Minibinder design against a bacterial YgjP-like metallopeptidase domain

Target sequence: MRDSQTIHINDMGTVLLERSARARRIIVTVRPVKGVRVAVPRRTSFESALEFVRTKKQWIKKHLAEIQAYEKQKKTFEDNFQSINKAEAKKKIIGRFNQLAEQYGFTYRNVSIRNQRTRWGSCSVKGNISLNIKLVALPRELSDYVILHELVHTRVHNHSKKFWKELDKYVGNGKAKAARLVEYGLGIL

Starting minibinder sequence: MEIRERDGKLYFIARPDDDDDDGSPAFELFSEDINEPLYVLVPDDLTDEEAIDAFFDDIREYDR

Modelled complex:
Amino acid sequence: MRDSQTIHINDMGTVLLERSARARRIIVTVRPVKGVRVAVPRRTSFESALEFVRTKKQWIKKHLAEIQAYEKQKKTFEDNFQSINKAEAKKKIIGRFNQLAEQYGFTYRNVSIRNQRTRWGSCSVKGNISLNIKLVALPRELSDYVILHELVHTRVHNHSKKFWKELDKYVGNGKAKAARLVEYGLGIL
Amino acid sequence: MEIRERDGKLYFIARPDDDDDDGSPAFELFSEDINEPLYVLVPDDLTDEEAIDAFFDDIREYDR
């Protein structure tokens, strides 16, 4: 059982202070829906943690505003996605997947289109590839990135330097595209 | 953008611009399991690497 306290602070909304057995330092996190959480180490009082939080009011306000913008973007994306033709989207994604696999000489066992909540795609060690139907709503550059990311996993099964070097042959700066994908796709999973 | 691996999970870590007023170690974190923004801030006396490690000490309880 955890010791916790919820308080309302002007301009920060609801703040959850939560005792953390593993934390050695005060840690503030700001995230969608849950808002502000403060991990409080065993040897730190909630009052001391609150004092720290109050010294960081500008940082917290800034990122709560960014989270509100993210939640609005996510709602807009979800509303737009409801109106798409799913059969046509599947054909488009499979068509592009086949094109890229052929163009760059990738071998795989199986590809399927799914509507997963938590992933853009996956590749098993046997080469079974799964792609999210929501790829149809991404810019082509980012949907291509996801497809190629999974195709490269047929050759490199981890995210080592070798993986990123291989992926960059096809997409250029793969890590930059991963970062853009996370930002761009924040509203759909 | 930095990439870190912890317990078989991949984390994407971005530092915000140095224009933040308070100078506290802070970063934005994403992962395959955290596909929404997560902003993290720790006390001023930590280096960036210490801040990241402090967060990962907590995350096992946070994601429980």

The site on this YgjP-like protein centred on an exposed strand, Ile27 to Val30, which paired with the fourth strand of the 64-residue binder. Around it lay a target helix bearing Trp59 and His63, a basic loop containing Arg22 and Arg25, and a largely nonpolar patch around Ala179 and Val182. All structures and outcomes here were computed, not measured in a lab. Each candidate was compared with the parent, the best design up to that point.

When L10F/E32D/V40S went into the starting binder, predicted affinity fell. Phe10 added packing against target Trp164, and Ser40 hydrogen-bonded to target Thr29 where valine had packed. The shorter Asp32, however, lost the salt bridge to target Arg119, and binder Phe12 left target Ala178. These losses may have outweighed the gains.

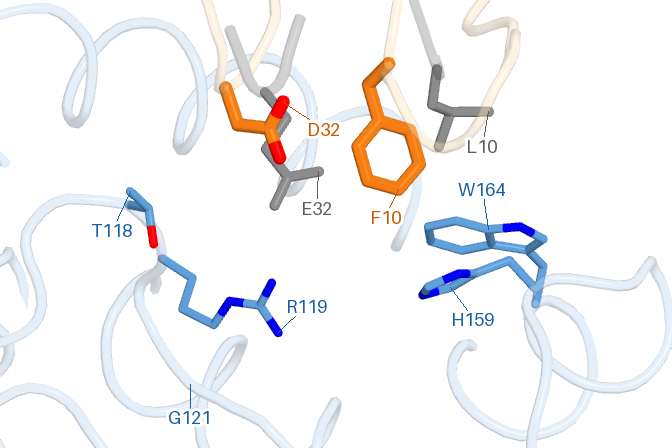
E32D and L10F near target Arg119, His159 and Trp164, with old side chains gray, new ones orange and target residues blue. The close-ups each come from a single predicted structure, whose polar contacts are dashed; only those that persist from model to model count as bonds in the text.

The D18N/Y39F/I59L candidate was judged better in predicted binding and became the parent. Phe39 gave up tyrosine's hydrogen bond to target Glu66 but kept the backbone pairing with Val30 and the packing on Trp59, His63, Glu66 and Ile67. The hydroxyl therefore seemed dispensable. Binder positions 18 and 59 had no steady target contact before or after, so the contacts left the gain unexplained.

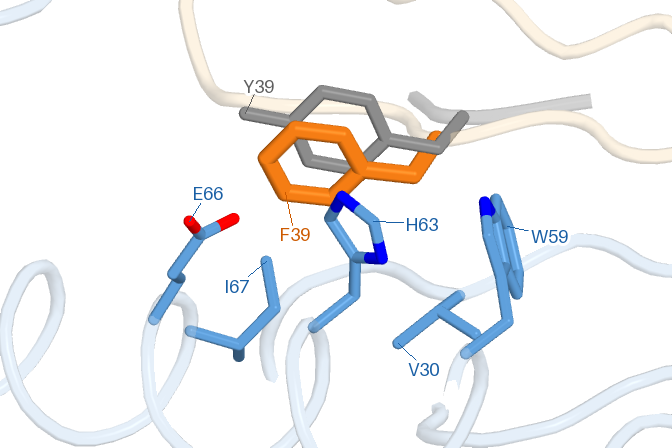
Y39F beside target Val30, Trp59, His63, Glu66 and Ile67.

F30P/V42I/E61D sharply reduced predicted binding, and no reliable pose emerged. In the parent, Phe30 had rested on target Val182, Val42 on target Ile27, and Glu61 had hydrogen-bonded to target Ser20 and the backbone of Ala21 and Arg22. Proline lacks the backbone NH used in strand pairing, and aspartate has less reach than glutamate; either could have contributed.

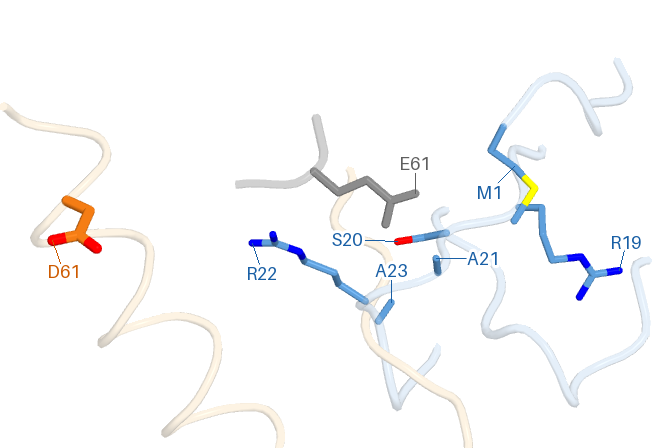
E61D laid onto the parent's pose, near target Ser20, Ala21 and Arg22.

With E28R/I34R/L41I, the binder was predicted to bind more readily, and all three replacements were carried forward. Glu28 had made no steady contact, whereas Arg28 formed a salt bridge with target Glu183, a plausible source of the gain. Arg34 only grazed target Thr118. Ile41, whose branched side chain suits a strand, lost target Phe52 but kept the backbone pairing with Val28 and the packing on Val28, Lys56 and Trp59.

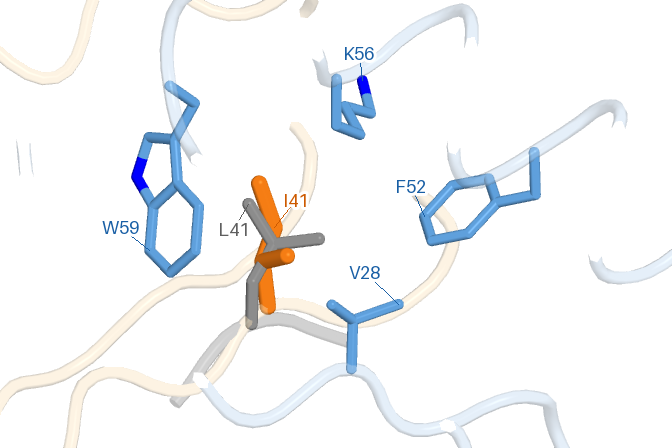
L41I among target Val28, Phe52, Lys56 and Trp59.

F12E/N35S/R60S was likely a wash for predicted binding, and the parent stayed. Glu12 lost phenylalanine's packing on target Ala178, Ala179 and Val182, and Ser35 lost asparagine's contact with target Leu189. Ser60 removed a positive charge from beside target Arg22. That relief, and new contacts from binder Ile3, Glu5 and Leu10 as the pose shifted, may have offset the losses.

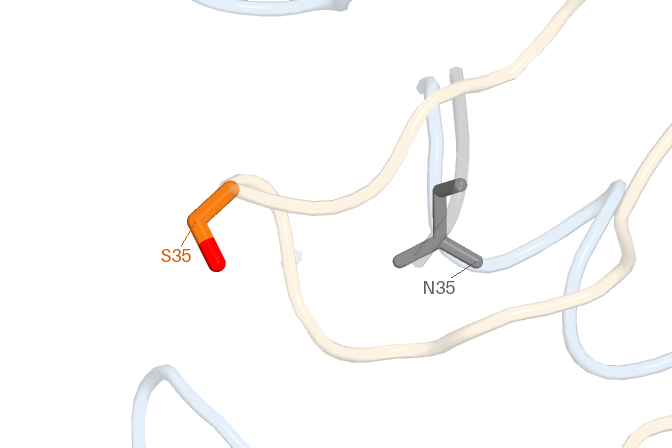
N35S, with the parent laid onto the new pose and no target residue close enough to draw.

Putting F12L/L38S/A54I into the binder made predicted affinity fall steeply. Leu12 kept target Ala179 and Val182 but lost Ala178, while Ser38 lost leucine's packing on target Thr29 and Arg31. Ile54 reached target Ile27 and Thr29, where alanine had hardly made contact. The pose shifted, and binder Asp22 and Ser24 let go of target Lys56. Removing bulk at one point along the target strand and adding it at another may have unseated the binder.

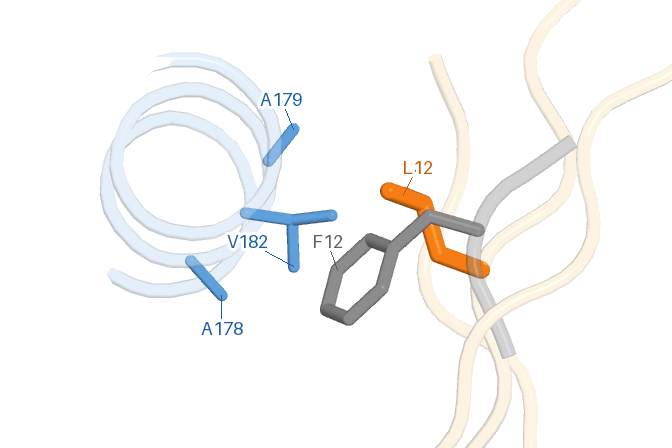
F12L beside target Ala178, Ala179 and Val182.

Predicted binding of the F12E/P37L/V40A candidate was judged better, making it the new parent. Pro37 had packed on target Tyr70; Leu37 packed on target Leu186 instead. Leucine also restored a backbone NH, which may have favored the strand. Ala40, like valine before it, only brushed the target. Glu12 again gave up the ring's contacts, so these seemed dispensable, while binder Ile3 and Leu10 picked up target Ala179 and Lys175, respectively.

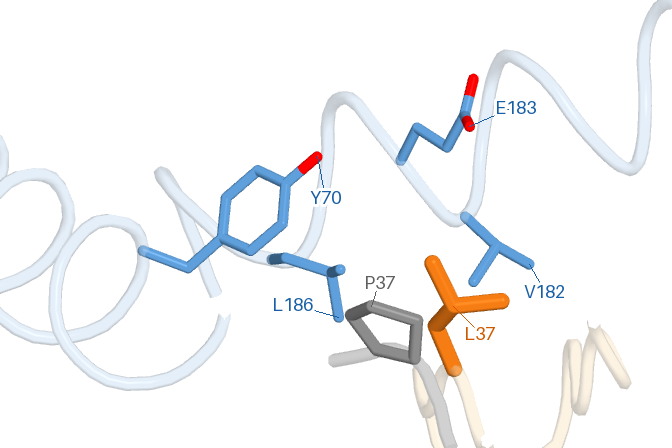
P37L near target Tyr70, Val182, Glu183 and Leu186.

In this parent, D20R/E36D/Y62M reduced predicted binding. Arg20 lost aspartate's contact with target Gln58, and Asp36 lost both the salt bridge to target Arg31 and the packing on Pro32. Tyr62 had lain across target Thr29, Arg31 and Arg37, but Met62 kept only Arg37. Arginine pairs well with acids and aromatic rings, so withdrawing both from target Arg31 probably hurt.

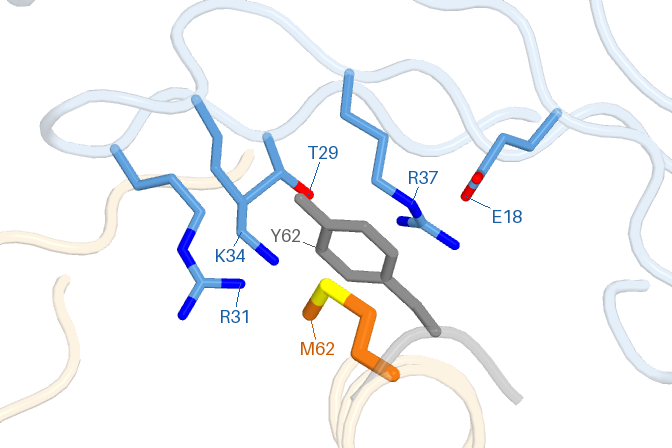
Y62M near target Thr29, Arg31 and Arg37.

Carrying M1A/L38D/F39W, the binder was expected to bind much less readily. Binder position 1 had no steady contact either way. Asp38 gained a salt bridge to target Arg31 but lost Thr29, and Trp39 kept the same partners as phenylalanine. Elsewhere, binder Glu32 lost a hydrogen bond to target Tyr145. Aspartate's poor fit to strands or tryptophan's bulk may have mattered, though the contacts did not account for so large a drop.

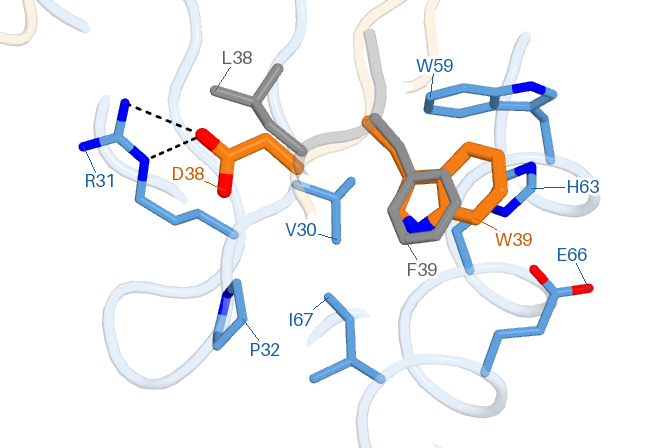
F39W and L38D near target Val30, Arg31, Trp59 and His63.

S31N/D33L/N35Q was likely a setback for predicted binding. Asn31 lost serine's faint contact with target Val182. Leu33, unlike the loosely placed aspartate, paired with the backbone of target Trp120 and packed on Val146, His149 and Glu150. Gln35 kept asparagine's partners and added hydrogen bonds to target Thr118, Trp120 and Val182. The extra contacts may have come at the cost of displacing this turn, since binder Glu32 left target Tyr145 and Phe30 left target Glu183.

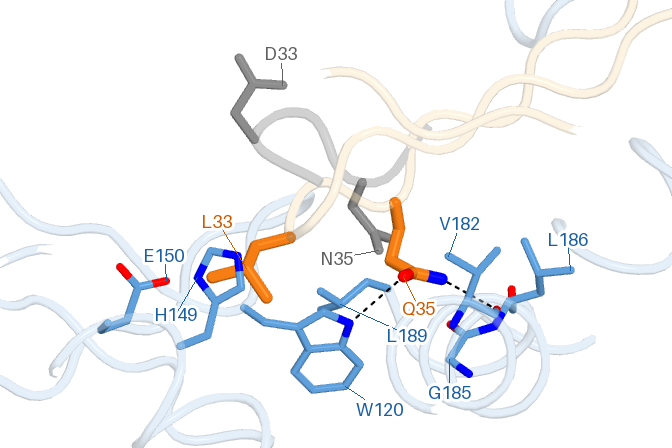
N35Q and D33L near target Trp120, His149, Gly185 and Leu189.

When M1Q/L46Y/D58E went in, predicted affinity dropped sharply. Gln1, like methionine, made no steady contact, and Tyr46 packed on target Arg25 as leucine had. Asp58 had packed on target Ile27 and formed a salt bridge with Arg37; Glu58 instead reached target Ser20, Ala23 and Ala39. The charge was unchanged, which suggested that side-chain length mattered here.

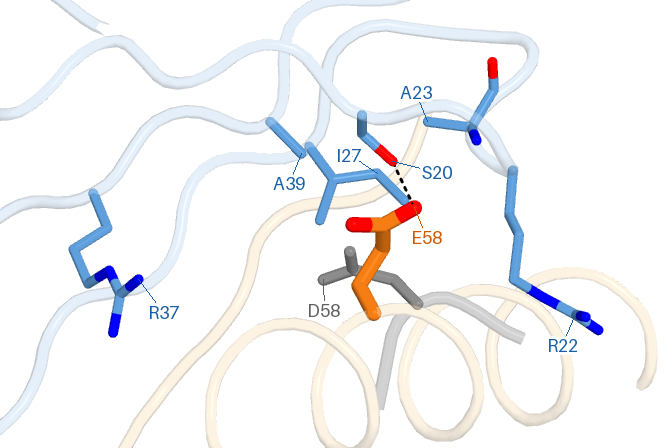
D58E near target Ser20, Ala23, Ile27 and Arg37.

The L10K/F30Y/D58P candidate was judged far worse in predicted binding and took a different pose. Lys10 lost leucine's packing on target Trp164 and Lys175, perhaps repelled by the latter. Tyr30 kept target Val182 but lost Ala179 and Glu183. Pro58 touched target Arg37 but could not form the salt bridge, and may have distorted the binder's helix. With three regions disturbed, no single cause stood out.

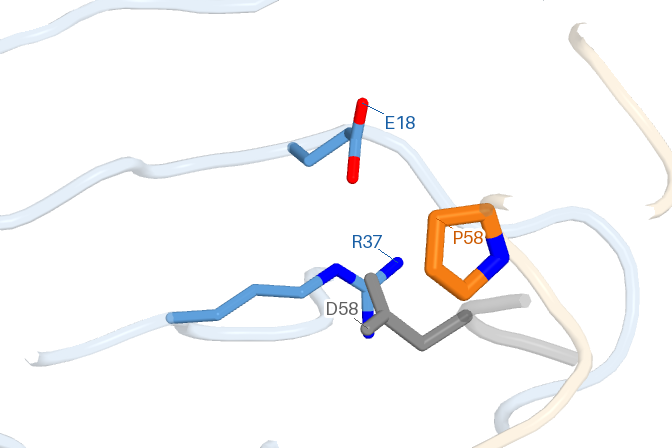
D58P near target Glu18 and Arg37, with the parent laid onto the new pose.

N18Y/E32Y/D33T lowered predicted binding. Tyr18 found a new contact with target Lys62, and Thr33, like aspartate, only skimmed target Thr118. Tyr32 traded glutamate's hydrogen bond to target Tyr145 and packing on Ala178 for contact with Gly187. The pose shifted and binder Ile3 and Leu10 lost packing, suggesting that Glu32 had helped to hold this side in place.

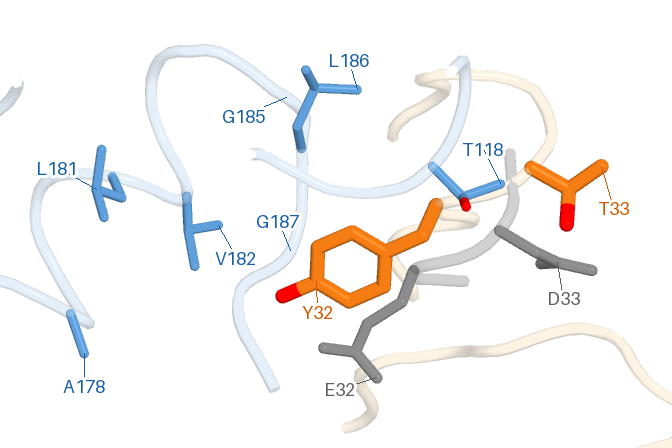
E32Y and D33T near target Thr118, Ala178, Val182 and Gly187.

With N35G/L38F/P43E, the binder was predicted to bind less readily. Gly35 lost asparagine's hold on target Gly185 and Leu189, and its backbone bonded to target Tyr70 and Lys74 instead. Phe38 kept target Arg31 but lost Thr29. Glu43 paired with the backbone of target Ile26 and kept Phe52, but left Arg25. The longer strand pairing apparently did not make up for the losses, which again included binder Glu32's bond to target Tyr145.

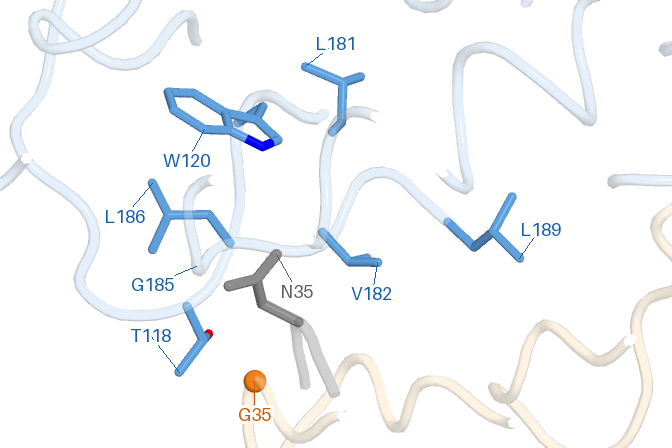
N35G near target Trp120, Gly185 and Leu189.

E32D/L38Q/L46F was likely a step back in predicted binding. Asp32 lost target Tyr145 and Ala178, probably for lack of reach. Gln38 kept target Arg31 but lost Thr29, and binder Tyr62 came away from Thr29 as well. Phe46 packed on target Arg25 just as leucine had, so the first two replacements were the likelier causes.

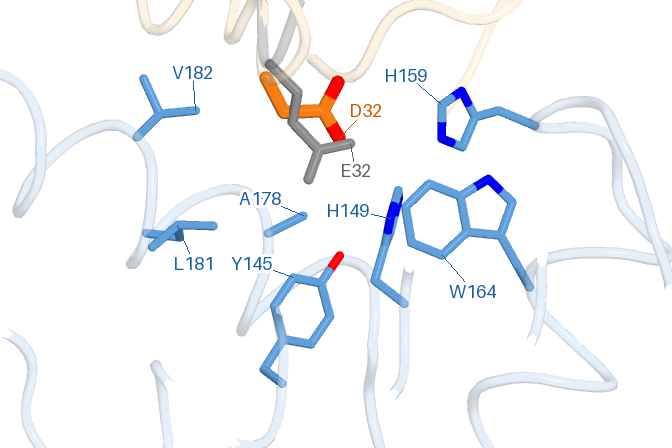
E32D near target Tyr145, His159, Ala178 and Val182.

Introducing F30Y/E32A/L38Y made predicted affinity fall a long way. Tyr30 kept only target Ala179, losing Val182 and Glu183; its hydroxyl may have suited this largely nonpolar patch poorly. Ala32 could not hydrogen-bond to target Tyr145. Tyr38 retained both target Thr29 and Arg31, so preserving those contacts was not enough to protect the design.

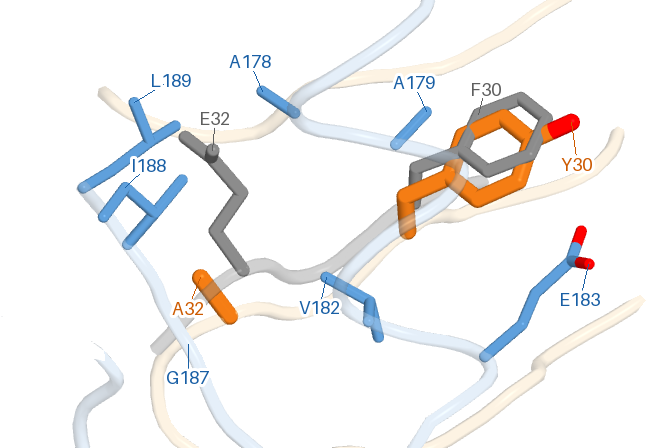
E32A and F30Y near target Ala178, Ala179, Val182 and Glu183.

The F39R/D45K/D57E candidate was judged worse in predicted binding. Arg39 kept the backbone pairing and gained a hydrogen bond to target His63 and a salt bridge to Glu66, but lost Ile67. Lys45 lost aspartate's salt bridge to target Arg25, as expected from reversing the charge. Glu57, like aspartate, stayed at the fringe of target Arg22 and Arg24. The new polar bonds seemingly did not repay the losses.

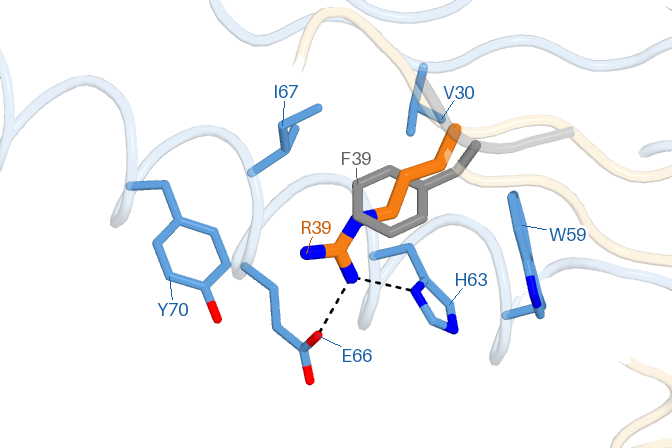
F39R near target Trp59, His63, Glu66 and Ile67.

D21E/F30M/E36D reduced predicted binding. Binder position 21 scarcely met target Trp59 either way. Met30 kept target Ala179 and Val182 but lost Glu183, and Asp36 this time kept the salt bridge to target Arg31 while again losing Pro32. Both chemically mild replacements covered less of the target, which may explain the decline.

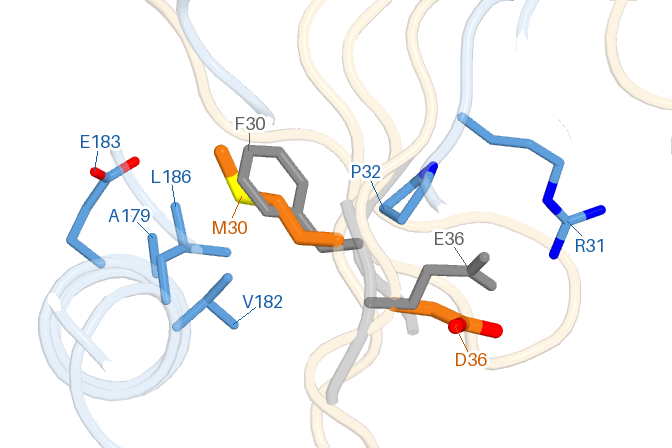
F30M and E36D near target Arg31, Pro32, Ala179 and Val182.

The best design overall combined D18N/Y39F/I59L, E28R/I34R/L41I and F12E/P37L/V40A. It was predicted to bind far better than the starting binder, with a confidently modelled interface.

Final sequence: MEIRERDGKLYEIARPDNDDDDGSPAFRLFSEDRNELLFAIVPDDLTDEEAIDAFFDDLREYDR

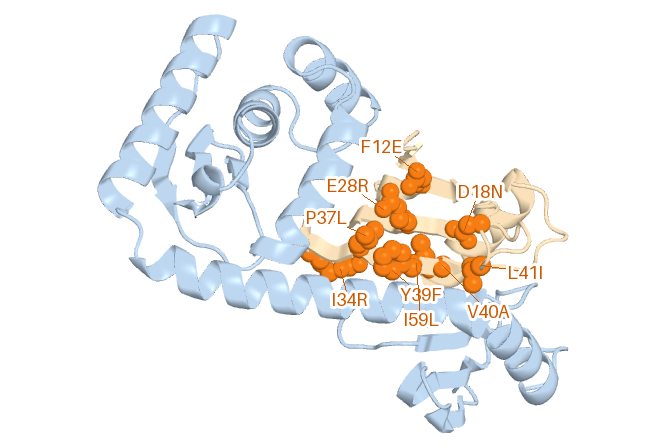
The final complex, with the target pale blue, the binder pale orange and side chains that differ from the start as orange spheres.

Because replacements always came in groups, the preferences at individual positions remained inferences. The predictions favored a binder strand paired with target Val28 and Val30, carrying nonpolar side chains: Ile41 and Phe39 against target Trp59 and its neighbors, Leu38 on target Thr29 and Arg31, and Leu37 on target Leu186. On the adjoining patch, they favored Phe30 on target Ala179 and Val182, and Leu10 on target Trp164 and Lys175.

Around that core, they favored complementary charges of the right length: Arg28 for target Glu183, Glu36 for Arg31, Asp45 for Arg25 and Asp58 for Arg37. Binder Glu32 reaching target Tyr145, Glu61 holding the target's Ser20 to Arg22 loop and Tyr62 lying against target Arg31 and Arg37 completed the interface. The predictions argued against proline at binder positions 30 and 58, swapping aspartate and glutamate at these contacts, and seeking extra contacts at the expense of existing ones. Every candidate that replaced Phe30, Glu32, Leu38 or Asp58 fared worse than its parent.